Side-chain replacements in a nanobody against a bacterial Rieske domain-containing protein

The target, a bacterial Rieske domain-containing protein: MIERSEALRSKPVGKAAGESTVRIDLGTPSEVRARLPFCINFAGNTWRLCAVDDELVVHDAVCPHALGPLVDEPTEAEQPGQVECPWHGFRFDVRTGRSSDGRRLRLRTPPRLVEDTASGTLTLVMR

The starting nanobody, numbered sequentially along the chain, as is the target: DVQLQASGGGSVQAGGSLRLSCVASQNILSFNNIGWYRQVPGSQRERVALIADDETMYAGSVEGRFTISRDNAKNSIYLQMNNLKPEDSAVYYCRAYKGRYYWGQGTQVTVSS

The predicted pose of the binder on its target:
Amino acid sequence: MIERSEALRSKPVGKAAGESTVRIDLGTPSEVRARLPFCINFAGNTWRLCAVDDELVVHDAVCPHALGPLVDEPTEAEQPGQVECPWHGFRFDVRTGRSSDGRRLRLRTPPRLVEDTASGTLTLVMR
Amino acid sequence: DVQLQASGGGSVQAGGSLRLSCVASQNILSFNNIGWYRQVPGSQRERVALIADDETMYAGSVEGRFTISRDNAKNSIYLQMNNLKPEDSAVYYCRAYKGRYYWGQGTQVTVSS
Repeated sequence: MIERSEALRSKPVGKAAGESTVRIDLGTPSEVRARLPFCINFAGNTWRLCAVDDELVVHDAVCPHALGPLVDEPTEAEQPGQVECPWHGFRFDVRTGRSSDGRRLRLRTPPRLVEDTASGTLTLVMR
Repeated sequence: DVQLQASGGGSVQAGGSLRLSCVASQNILSFNNIGWYRQVPGSQRERVALIADDETMYAGSVEGRFTISRDNAKNSIYLQMNNLKPEDSAVYYCRAYKGRYYWGQGTQVTVSS
């Protein structure tokens, strides 16, 4: 679910004691949806944005097994929202980050996608 | 450039067995993964079995009945298909990944009841 928050400029905010929150503005909801799917480098990692049943989803674009790219969506998947690493064929659910192959591998927790009420844009937020 | 040639398809009655072979033009160990896919007319190709490093993966519908294996000296992989069912009828393809996906030509498997 998209959560509204106050947006910061594209440059990350400096760290506060005990917690660091960084933000990046992606643009309006319609601009973001027109570009899906795409990857963005943010907070030291690569994240992928896509749509699953019209819901915007952010997930880790890097496979936890050997760091291969998670940008391929297998067409034969029984459920929408799967990605496959081409290096070793591992599959993950983009909504939950859980392995679709029964393995114990899990994607890293993605940044939150929120709508900034002040600008009307979508923002990634990482703590 | 990678070339893959699949063979071993044929007709068999339900409960029977077939062994498919796929020969690669390069060392099998040079691929990130290599495996078998199948396609029924009017459907998308589906993954049947895959080898990546020393690990294997199977579609749930074939687990326990099909076995993927490799012979590195012959640059080949195999699919041993046991207890075949009519729903296993399809064109079977081998596929490998090395910087991009490479597909072999298909071999038809037909299982009659």

All structures and changes in binding described here are computed, and none has been measured.

Trial 1 applies N32K/A52S to the starting design, and the pair is predicted to be deleterious. Binder N32, in CDR1, lies against target W87, and binder A52, in CDR2, against target H88. The variant cannot be placed reliably on the target, so its contacts offer no explanation, and neither replacement can be singled out. The starting design remains the incumbent.

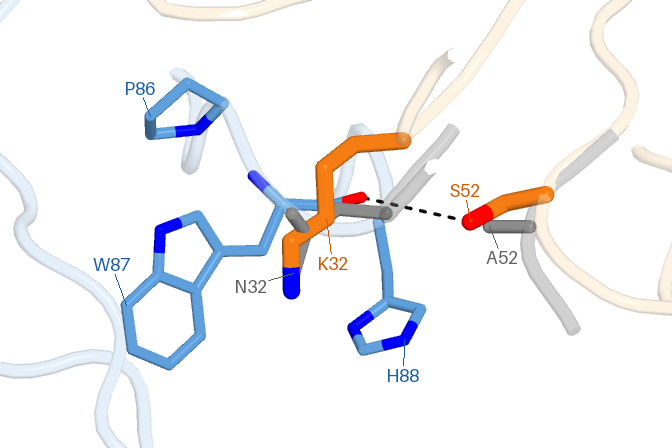
N32K/A52S beside target P86, W87 and H88, with old side chains gray, new ones orange and target residues blue. In every panel, a dashed line is a polar contact in that particular model; the text counts only contacts that most of the models share.

Trial 2, N33V in CDR1, is predicted to be deleterious. The binder's asparagine hydrogen bonds to the backbone of target P86, which a valine side chain cannot do. No dependable model of the complex emerges, but the missing polar group is a plausible cause. N33 stays.

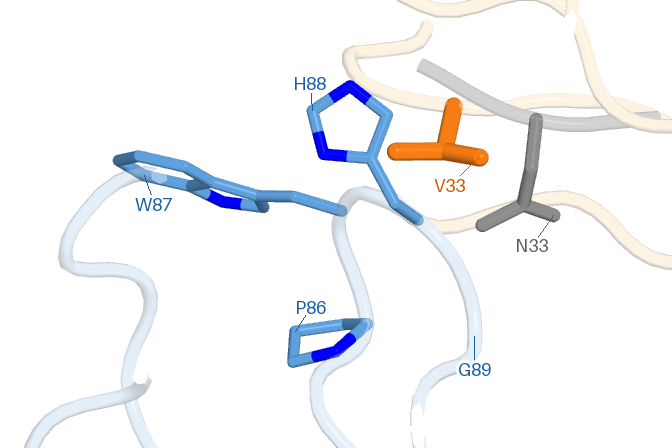
N33V beside target P86, W87, H88 and G89.

Trial 3 makes D53Y in CDR2, and the predicted effect is deleterious. The binder's aspartate hydrogen bonds to target H88. Tyrosine is uncharged and holds its polar group much farther out, so it may not reproduce that bond, although the variant's placement is too uncertain to tell. It is dropped.

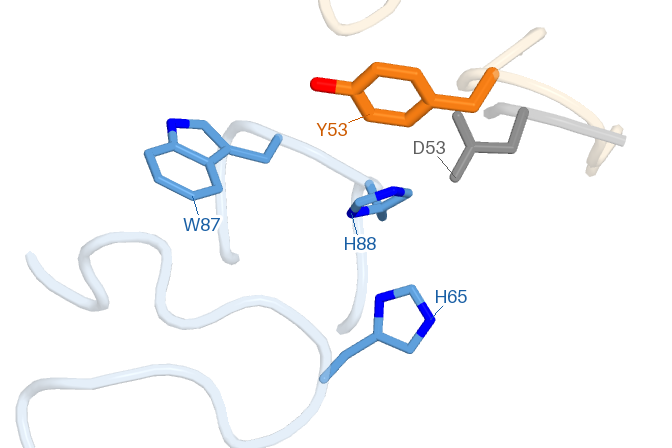
D53Y beside target H65, W87 and H88.

In trial 4, D53N/R95K is predicted to be deleterious and is set aside. Both replacements are conservative, yet asparagine removes the charge facing target H88, and lysine shortens the CDR3 side chain that forms a salt bridge with target E84. With no trustworthy geometry for the variant, either could be responsible.

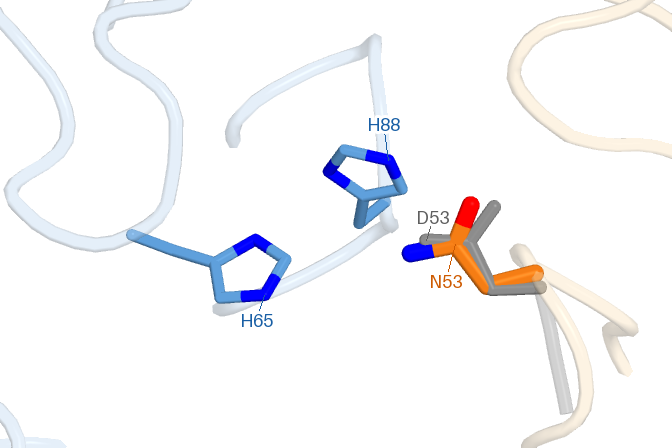
D53N beside target H65 and H88.

Trial 5 tests D53P, which is predicted to be deleterious, again without a well-defined complex. Proline offers no side-chain partner for target H88 and restricts the loop's backbone. Every replacement of binder D53 removes the carboxylate, which suggests that this group helps the starting design. The aspartate is retained.

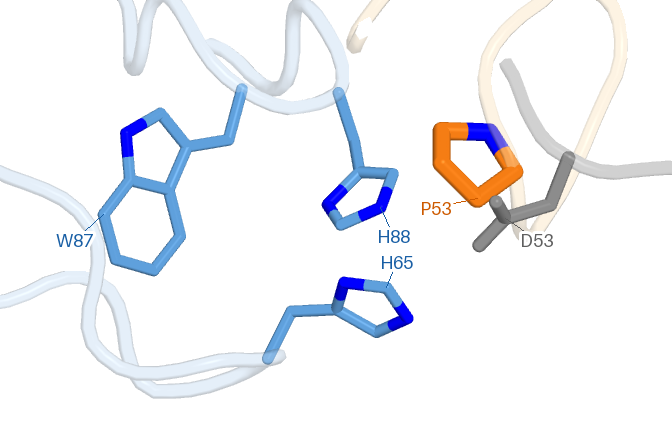
D53P, laid onto the earlier design's pose, beside target H65, W87 and H88.

For trial 6, M57Y in CDR2, the prediction is deleterious. The binder's flexible methionine rests on target G89 and F90, where a broad, rigid ring may fit poorly. That is only an inference, since the variant's position is unresolved. The incumbent stands.

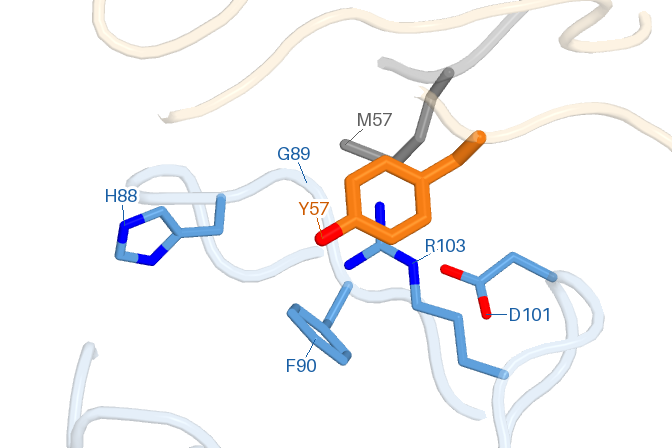
M57Y beside target H88, G89, F90, D101 and R103.

Trial 7 combines N33S/A52S and is predicted to be strongly beneficial. Binder S33 keeps the hydrogen bond to the backbone of target P86, adds one to the backbone of W87, and packs against that tryptophan. Binder S52 touches both target W87 and H88, and its backbone hydrogen bonds to H88. The short serines may let the binder sit closer to this loop.

The whole nanobody also shifts. Its framework Y37 gains a hydrogen bond to target E84, and its R47 leaves the like-charged target R91, while the bonds from binder R47 to target G89 and binder D53 to target H88 disappear. A52S was also in the deleterious pair of trial 1, so its context matters, and neither serine can take the credit alone. This variant becomes the incumbent.

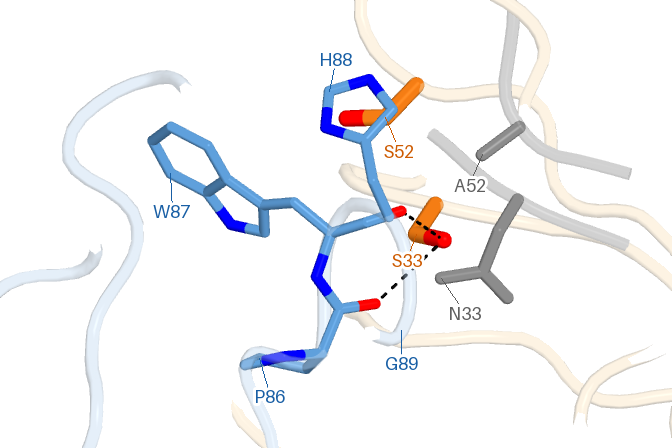
N33S/A52S beside target P86, W87, H88 and G89.

Trial 8, Y101G in CDR3, is predicted to be strongly deleterious. The binder's tyrosine packs against target D72 and P86, whereas glycine keeps no stable contact. Farther away, binder Q44 loses hydrogen bonds to target Q82 and R91, and new contacts from binder R47 and Y97 do not compensate. The ring probably helps to seat the nanobody, and it is kept.

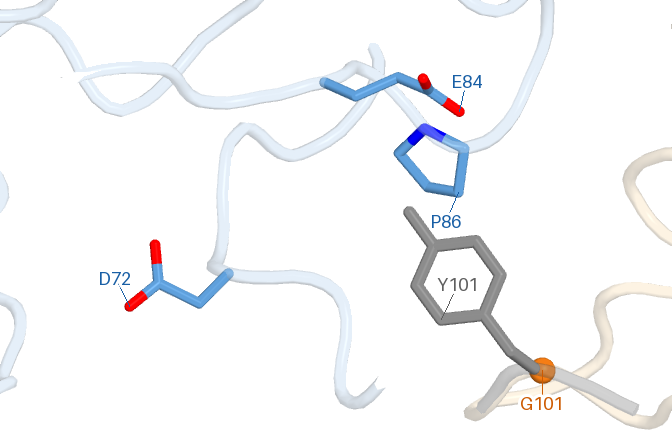
Y101G beside target D72, E84 and P86.

In trial 9, S52H/Y101W is predicted to be neutral. Binder H52 still lies against target W87 and H88 but lacks the backbone hydrogen bond to H88, and binder S33 loses its bond to the W87 backbone. Binder W101 covers target D72 and P86 and also reaches E84. Extra packing may offset the lost bonds, or both replacements may simply be tolerated. The incumbent is unchanged.

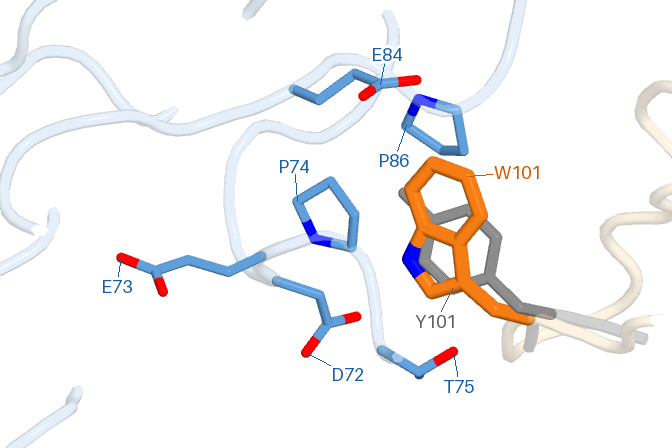
Y101W beside target D72, E73, P74, T75, E84 and P86.

Trial 10 introduces E55S/Y101F, a pair predicted to be deleterious. In CDR2, binder E55 hydrogen bonds to target H65 and packs against H88, while the shorter serine only hydrogen bonds to H88. Binder F101 preserves the contacts with target D72 and P86, though binder S33 again loses its bond to target W87. Losing the reach to H65 is a possible cause, but the missing tyrosine hydroxyl cannot be excluded. Neither replacement is adopted.

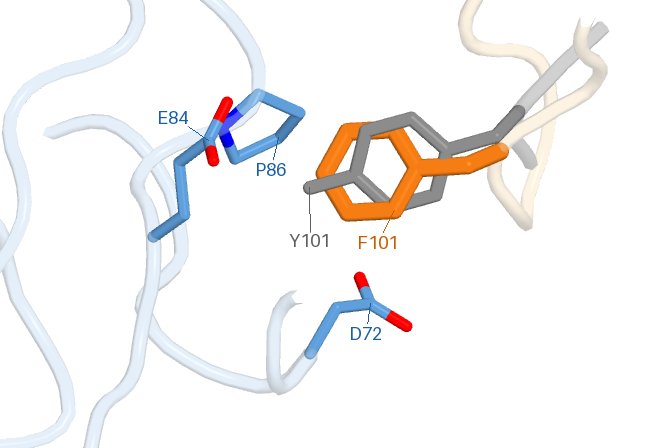
Y101F beside target D72, E84 and P86.

Trial 11, L50V/M57I in CDR2, is predicted to be beneficial. The partners stay the same: target H88 for binder position 50, and target H88 and F90 for position 57. Elsewhere, binder R45 gains a salt bridge with target E76 and binder R47 packs against F90, while binder Y97 lets go of target D72. Compact, beta-branched side chains may fit these rings more snugly, although the local contacts do not explain the gain. Both replacements pass into the new incumbent.

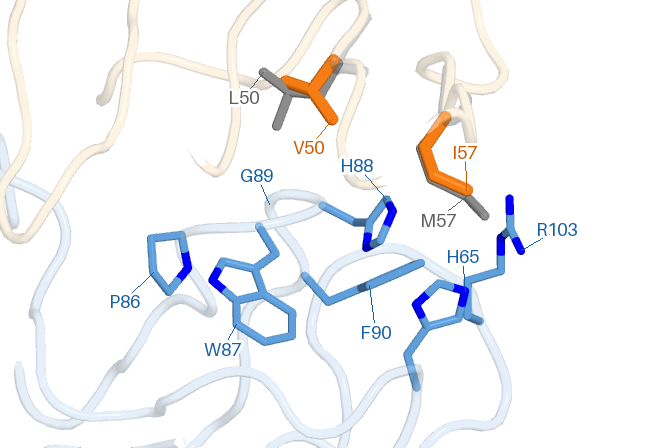
L50V/M57I beside target H65, P86, W87, H88, G89, F90 and R103.

With S33Y/R95V, trial 12 is predicted to be strongly deleterious. A bulky ring replaces the binder serine that bonds to the backbone of target P86 and W87. Valine can make neither the arginine's salt bridge with target E84 nor its hydrogen bond to the P86 backbone. The variant finds no convincing position, either loss might account for that, and the pair is discarded.

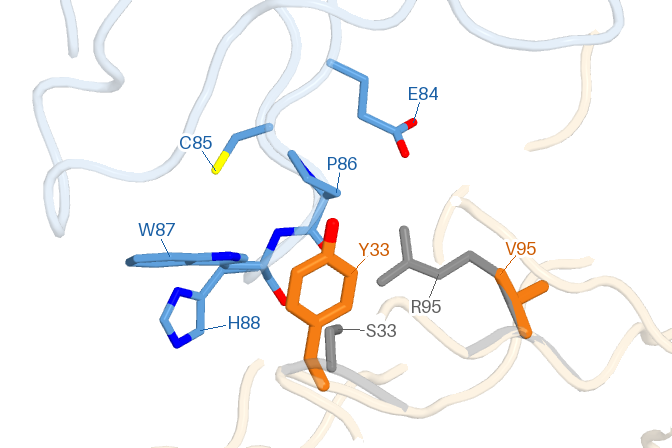
S33Y/R95V, laid onto the earlier design's pose, beside target E84, C85, P86, W87 and H88.

Trial 13 makes S33I/S52I, and the prediction is strongly deleterious. Branched hydrocarbons replace both binder serines at the target's P86 to H88 loop, and the complex is no longer well defined. Histidine at binder position 52 was tolerated in trial 9, whereas valine and tyrosine at 33 also appear in deleterious variants, so position 33 is the likelier, though unproven, cause. The serines stay.

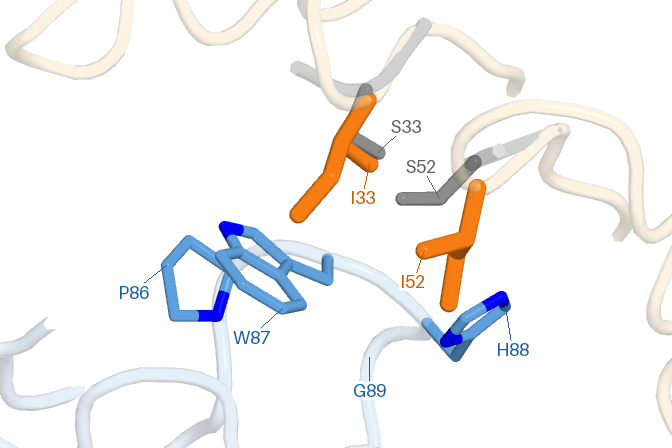
S33I/S52I, laid onto the earlier design's pose, beside target P86, W87, H88 and G89.

Trial 14, R95S/Y97W in CDR3, is predicted to be strongly deleterious and is not kept. Serine lacks the charge and length to bridge to target E84, and tryptophan enlarges the binder ring resting on target P86. No reliable placement is available to separate these effects. All variants lacking binder R95 fare worse, but each carries a second replacement.

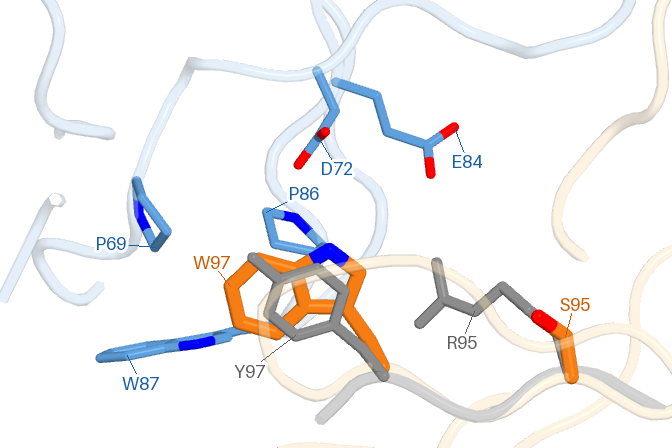
R95S/Y97W, laid onto the earlier design's pose, beside target P69, D72, E84, P86 and W87.

Trial 15 tests N32K alone, and it is predicted to be beneficial. The binder's asparagine only grazes target W87, whereas lysine packs against it, and binder Y97 now reaches W87 too. Lysine's long aliphatic stem is probably a better match for the indole ring. The same replacement was part of the deleterious pair in trial 1, before positions 33, 50 and 57 changed, so an effect need not transfer between backgrounds. K32 joins the incumbent.

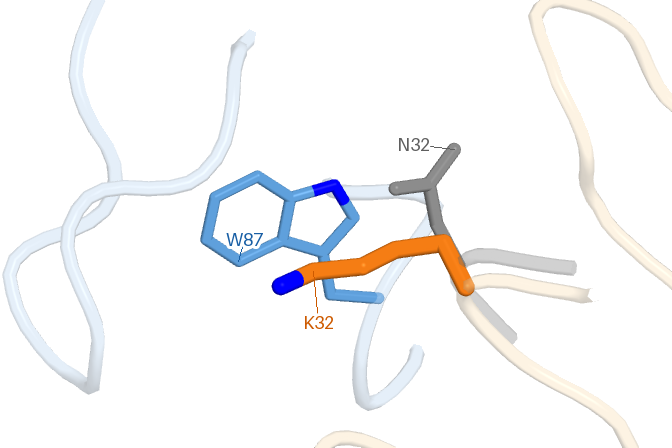
N32K beside target W87.

In trial 16, K32N/Y97F is predicted to be deleterious. Binder N32 is again scarcely in contact with target W87, binder F97 keeps target P86 but loses W87, and the salt bridge from binder R45 to target E76 disappears. Undoing the previous gain could be explanation enough, so the value of the tyrosine hydroxyl remains open. The incumbent is retained.

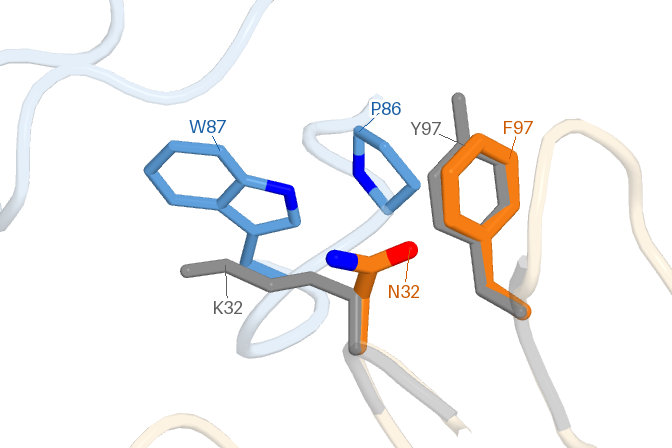
K32N/Y97F beside target P86 and W87.

The best design overall is that of trial 15. It carries N32K/N33S/L50V/A52S/M57I, has a confidently modelled interface, and is predicted to bind far better than the starting design.

Its sequence: DVQLQASGGGSVQAGGSLRLSCVASQNILSFKSIGWYRQVPGSQRERVAVISDDETIYAGSVEGRFTISRDNAKNSIYLQMNNLKPEDSAVYYCRAYKGRYYWGQGTQVTVSS

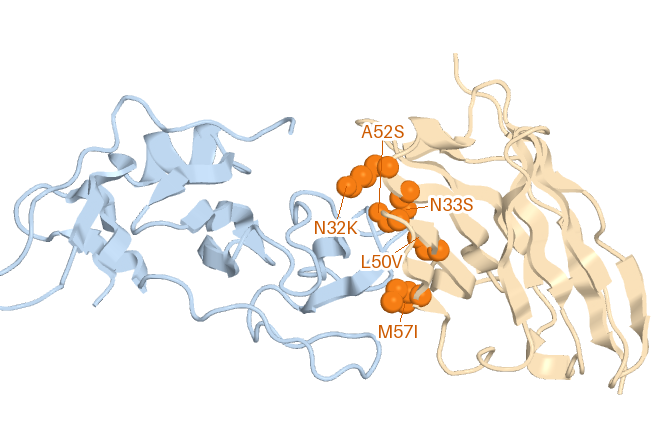
The whole final complex, with the target pale blue, the binder pale orange and side chains that differ from the start as orange spheres.

The predictions favor a binder that fits closely around target P86, W87 and H88 and the adjoining strand at F90. On the binder, they favor a small hydrogen-bonding side chain at 33 for the exposed loop backbone, serine at 52, and lysine at 32 against target W87. Compact aliphatic residues at 50 and 57, tested only together, suit target H88 and F90. Aromatic rings at binder 97 and 101 cover target P86.

Around this center, the models favor keeping binder R95 opposite target E84 and binder E55 within reach of target H65, though neither was replaced alone. The binder's framework adds salt bridges from R45, E46 and R47 to target E76, R91 and D101, respectively, none of them tested directly. The predictions disfavor hydrophobic or bulky residues at binder position 33, tyrosine at 57, removal of the ring at 101 and, at least in the starting design, loss of the aspartate at 53.